Changes to a nanobody against a HEAT repeat protein

The target was the HEAT repeat domain-containing protein from Bacteroides graminisolvens: MNWIASEDEFTQICGYLTIARLLMKKGAMDDSAANELLDQAMTAVLAGSYNVRNAAGLALRKFMEHSEEQCFQVCRLVEELENSKDEREQYLYTLVRDVASTF

The starting nanobody, numbered sequentially along its chain, was: QVQLQESGGGLVQPGGSLRLSCAASGDISSIFRIGWYRQSPGKQRELVATIWSGGITSHVYSVKGRFTISRENAKNAWYLQMNSLKPEDTGVYYCHALLWSGADSWGQGTQVTVSS

Structure prediction before any mutation:
């Protein structure tokens, strides 16, 4: 796992995640590629600097807003974090639940 | 579909150490997060430590500094190094895999007993 190697590469990753559903519908991205981008975004939310966390959080929100299926996927992935005492995990959980509440 | 097999449990004196292993087979690339859970007699199963596919780890407060979760990608294996063991650490330890699909899988568990 080393996709986050520079600011430019991270910006590109976030851009691809933001439009991931469109790319998947056109056959330009499969589940494995989308999961890799999602993994990078979640890692950045958990461990990134202030600006990186904010950018990754926005990309994750856009990914979830694209479809109910993508929203459910992310919700399932963070379900265990509800009562976590880890501040990074709580931040990620709250972000995901805030987006999910708009459905 | 992922299958998990734990090993490394046993009987140890207080202050001792054990290393638990979790070997995975099947669709390894589908694993999003591995967790170690434990169930003490008369209690509910509780989370002990997790490791995310991106390498981030988390440990519950009661084991922080004593237990370390890690992975060895070449062997498709994850470990829980347990140091400075206490009688309250006694229980059955389970490996858990959460997949990208949201499905999960559990190992059979391995007994850890800390007793003088």

All structures and effects described here are predictions from a structural model, and none was verified by measurement.

1. The first design examined G54→Y, in the binder's CDR2. Predicted binding was greatly diminished, and the starting sequence remained the running best. The backbone of G54 had formed a hydrogen bond with target D39, but with tyrosine there the binder could not be placed reliably. Glycine takes little room and permits backbone angles that other residues resist, so the ring may have crowded the target or strained the loop.

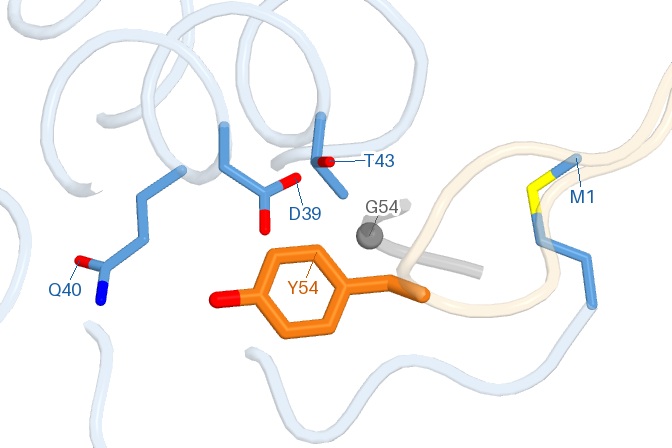
G54→Y is shown near target D39, Q40 and T43, with the old residue in gray, the new one in orange and the target's residues in blue. Here and below, any dashes link polar atoms that lie close in one sampled model; some don't hold up in repeat predictions, and the text doesn't count them.

2. When introduced into CDR1, R33→Y severely impaired predicted binding and was not kept. Binder R33 had made a salt bridge with E80, on a target helix, and the variant had no dependable bound arrangement. Tyrosine can donate a hydrogen bond but carries no positive charge, so it was probably a poor substitute opposite a carboxylate.

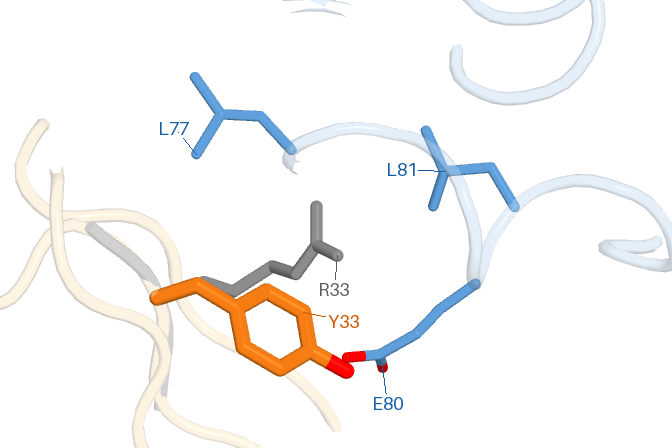
R33→Y is laid onto the earlier design's pose, beside target L77, E80 and L81.

3. Once I56→K was in CDR2, expected affinity was much lower, and the change was dropped. Binder I56 had rested against target T43 and L46, whereas the lysine variant's position on the target was uncertain. A charged amine is costly to shield from water, which plausibly made it unsuitable for this largely nonpolar patch of helix.

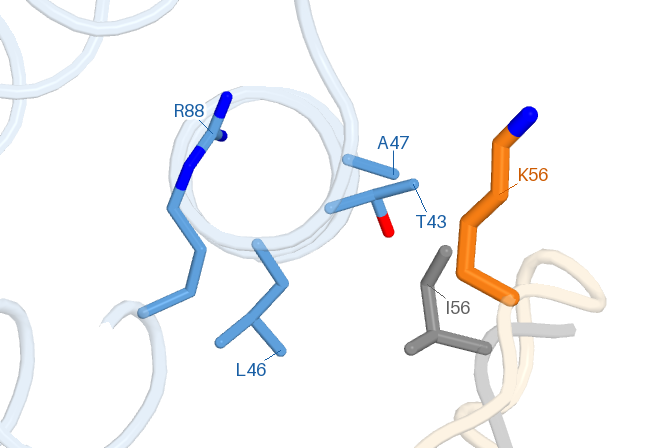
I56→K is shown with target T43, L46, A47 and R88.

4. Put simply, R33→G made the binder stick far less tightly in the model, so arginine stayed. Glycine removed the whole side chain that had paired with target E80, and no trustworthy complex emerged. Since both a large ring and no side chain had fared badly, the missing charge seemed a likelier cause than size.

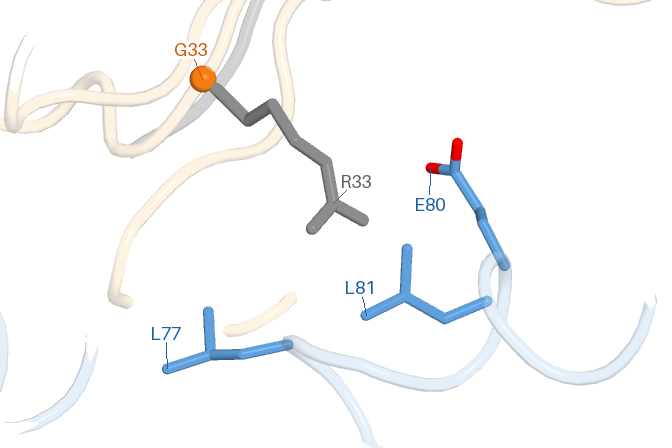
R33→G is laid onto the earlier design's pose, with target L77, E80 and L81.

5. Predicted engagement of the target by the S58→W variant waned sharply, and it was set aside. In the binder's CDR2, S58 had formed a hydrogen bond with D86, in a target loop. With tryptophan, the model could not settle on a binding position. Replacing a small hydroxyl group with a bulky ring system may have left too little room beside this polar loop.

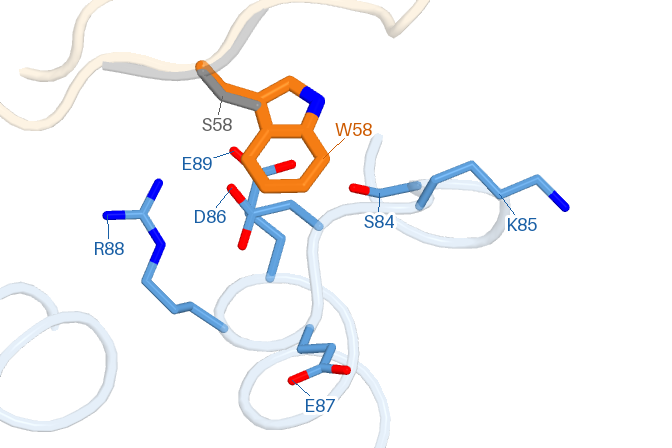
S58→W is laid onto the earlier design's pose, next to the target stretch from S84 to E89.

6. Grafting I56→L onto the running best loosened its predicted grip, so isoleucine was retained. Leucine still touched target T43 and L46 and also reached A47. Elsewhere in CDR2, however, binder W52 lost its hydrogen bond to target E89 and its close fit against E89 and L92. Leucine branches one carbon farther from the backbone than isoleucine, and that difference may have shifted the loop. A change can add a contact locally while costing a neighbor its own.

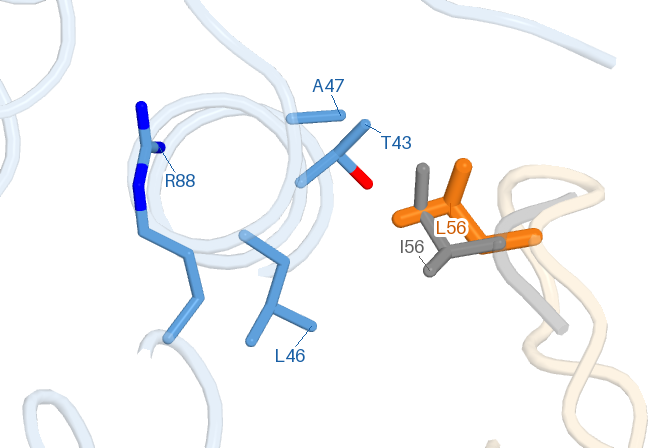
I56→L is shown with target T43, L46, A47 and R88.

7. This design examined W100→L, in CDR3. Predicted binding was enhanced, and the variant became the running best. Binder W100 had lain against target N35, L38, D39 and L77, with a backbone hydrogen bond to Q73. Leucine kept that bond and the contacts with N35 and D39, but gave up L38 and L77. The hydrogen bonds from binder G54 to target D39 and from binder S58 to target D86 also disappeared. These losses did not explain the gain, though a smaller side chain may have let CDR3 sit more comfortably.

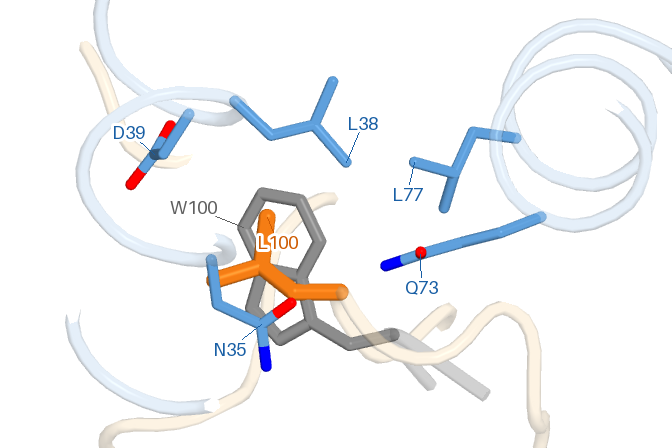
W100→L is shown among target N35, L38, D39, Q73 and L77.

8. When introduced into the new running best, R33→S badly impaired predicted binding and was discarded. The salt bridge to target E80 gave way to a complex too uncertain to interpret. Serine is polar, but short and neutral. Together with the tyrosine and glycine results, this suggested that the site needed arginine's combination of reach and positive charge.

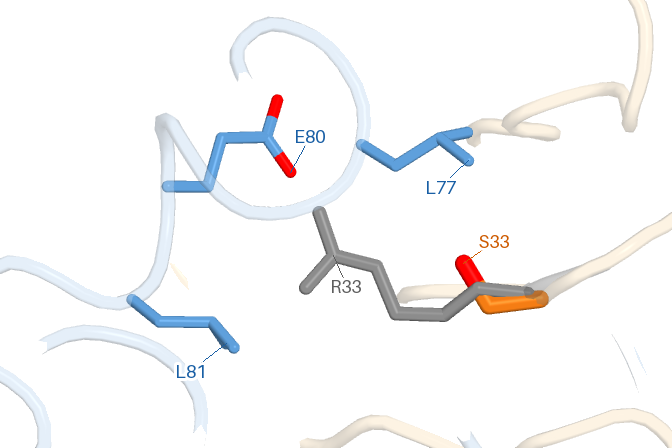
R33→S is laid onto the earlier design's pose, near target L77, E80 and L81.

9. Once G102→V was in CDR3, predicted affinity was higher, and the change was carried forward alongside W100→L. In the running best, binder G102 had only grazed target R76 and L77. Valine nestled against both of them and against Q73. Its compact, nonpolar side chain probably filled vacant space along this helix, where leucine and the carbon stems of arginine and glutamine offer surface to bury.

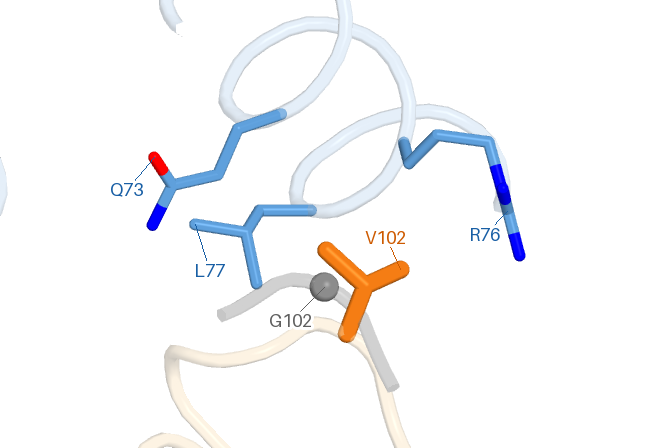
G102→V is shown with target Q73, R76 and L77.

10. Put simply, W52→K left the binder sticking much less tightly in the model, and it was not adopted. In CDR2, W52 had covered target L46, L81 and E89 while donating a hydrogen bond to E89. The lysine variant could not be positioned with any assurance. Although lysine could in principle pair with the glutamate, its thin, charged chain was presumably a poor replacement for a flat ring beside the leucines.

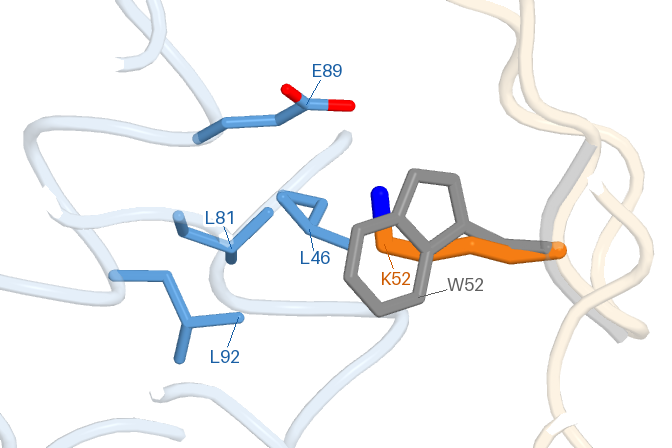
W52→K is laid onto the earlier design's pose, among target L46, L81, E89 and L92.

11. Engagement of the target by the L98→V variant was predicted to wane, so leucine stayed at this CDR3 position. Both side chains touched target L77. With valine, binder R33 gained a hydrogen bond to the backbone of target L77, the backbone of binder L99 gained one to target R76, and binder W52 reached target L92. However, binder V102 lost its hold on R76 and L77. The shorter side chain may have reseated CDR3 and undone much of what V102 contributed.

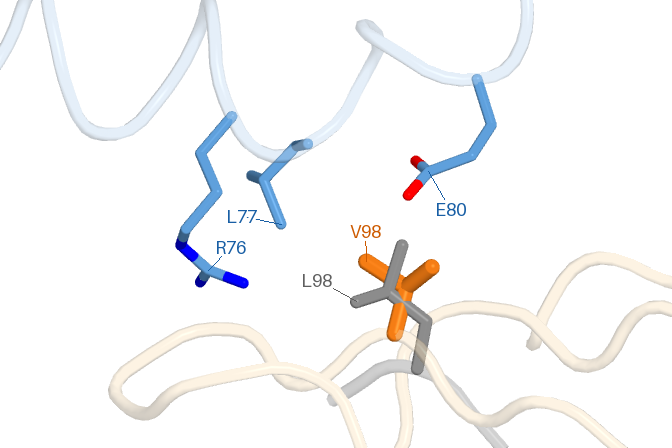
L98→V is shown with target R76, L77 and E80.

12. Grafting T57→F onto the running best greatly loosened its computed grip, and the change was rejected. This CDR2 residue of the binder formed a hydrogen bond to target R88 through its backbone, both before and after. The contacts therefore did not account for the drop. An effect on the shape of the binder's own loop was one possibility.

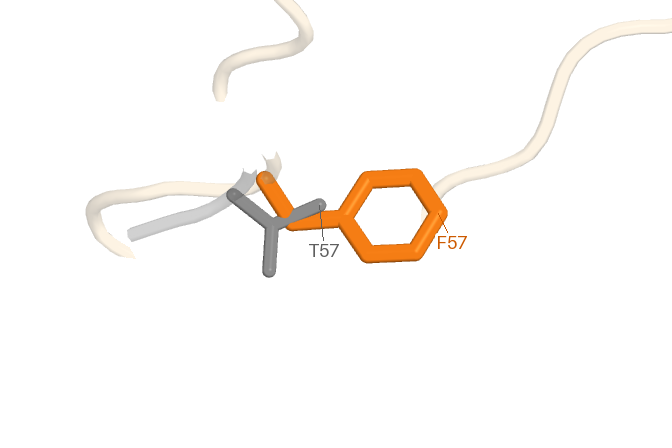
T57→F is shown alone, with no target residue close enough to be drawn.

13. This design examined L98→F. Predicted binding was strongly diminished, and the running best stood. Binder L98 had sat against target L77, but phenylalanine yielded no reliable model of the complex. As the smaller valine had also done worse, the position seemed to select for size and shape as well as nonpolar character, with leucine the best fit of those tried.

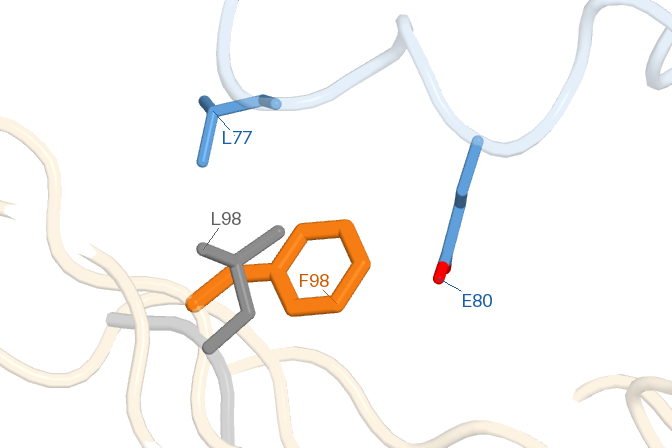
L98→F is shown beside target L77 and E80.

14. When introduced into CDR1, F32→L had little effect on predicted binding and was not carried forward. Binder F32 had leaned on target M42 and L77, whereas leucine met L81, and the binder as a whole adopted a different pose. The similar outcome thus came from a different arrangement, and did not show that the two side chains were interchangeable in the original one.

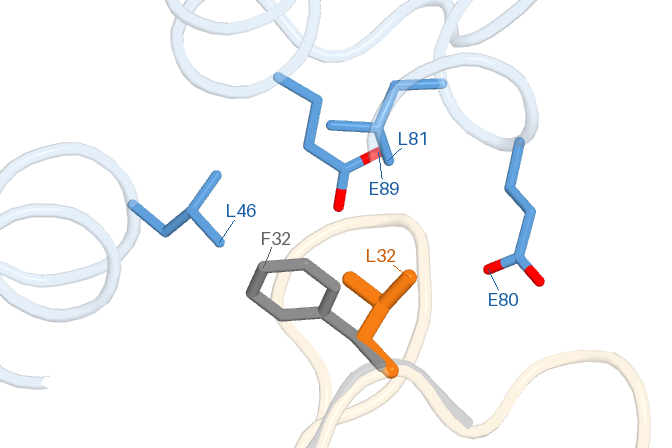
F32→L is shown with the old binder laid onto the new pose, near target L46, E80, L81 and E89.

15. Once L99→M was in CDR3, expected affinity was far lower, so leucine was kept. Binder L99 had made only glancing contact with target L77, yet the methionine variant had no well-defined place on the target. So light a contact could hardly explain the loss. The branched leucine may have supported the loop's shape better than flexible methionine did.

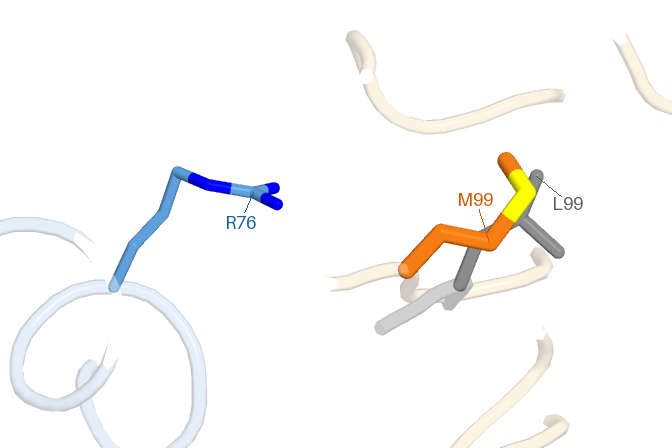
L99→M is shown near target R76.

16. Put simply, W52→Y made the binder stick more tightly in the model, and it became the running best. Like tryptophan, tyrosine lay against target L46 and E89 and formed a hydrogen bond with E89. It no longer reached L81, and binder I56 lost contact with L46. Tyrosine preserved what lysine had lacked, an aromatic face carrying a hydrogen bond donor. The contacts did not show why it surpassed tryptophan, though its smaller ring and hydroxyl may have fitted more easily.

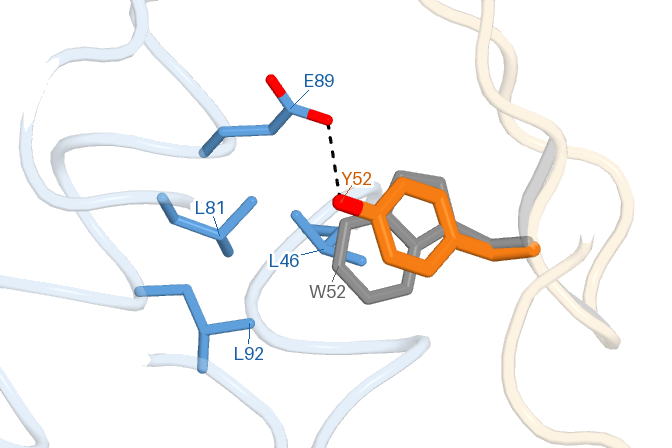
W52→Y is shown among target L46, L81, E89 and L92.

The best design overall carried W52→Y/W100→L/G102→V. It was predicted to bind far better than the starting nanobody, with a confidently modelled interface.

Its sequence was: QVQLQESGGGLVQPGGSLRLSCAASGDISSIFRIGWYRQSPGKQRELVATIYSGGITSHVYSVKGRFTISRENAKNAWYLQMNSLKPEDTGVYYCHALLLSVADSWGQGTQVTVSS

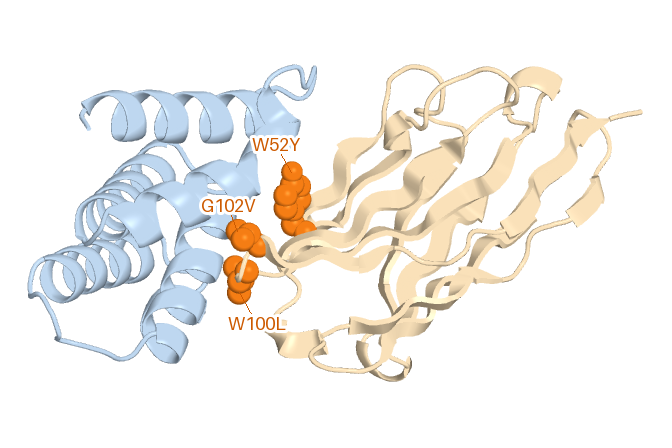
The whole final complex is shown with the target in pale blue, the binder in pale orange and the side chains that differ from the start as orange spheres.

For this target, the predictions favored nonpolar side chains of the right size on its helices, with polar partners for the nearby acidic residues. Target L77 was a focal point, contacted by binder F32, L98 and V102, and F32 also covered M42. In CDR3, the favored residues were leucine at 98, 99 and 100, and valine at 102 against target Q73, R76 and L77. Binder L100 rested on target D39 and bonded to Q73 through its backbone.

Among the polar contacts, the model favored arginine at binder position 33 opposite target E80, which also accepted a hydrogen bond from framework Y37. Position 52 called for an aromatic donor, preferably tyrosine, spanning target L46 and E89. The rest of CDR2 did best unchanged: S53 bonded to target D39, I56 ended up against A47, the T57 backbone bonded to R88, and S58 touched D86 and bonded to E89. S53 and Y37 were never varied, so their importance was untested.

The predictions argued against neutral replacements for binder R33, lysine at 52 or 56, and aromatic rings at 54, 57, 58 or 98. Even conservative changes at 56, 98 and 99 weakened modelled binding. Overall, they favored a good fit over more contacts, since both tryptophans at the interface gave way to smaller residues that touched less of the target.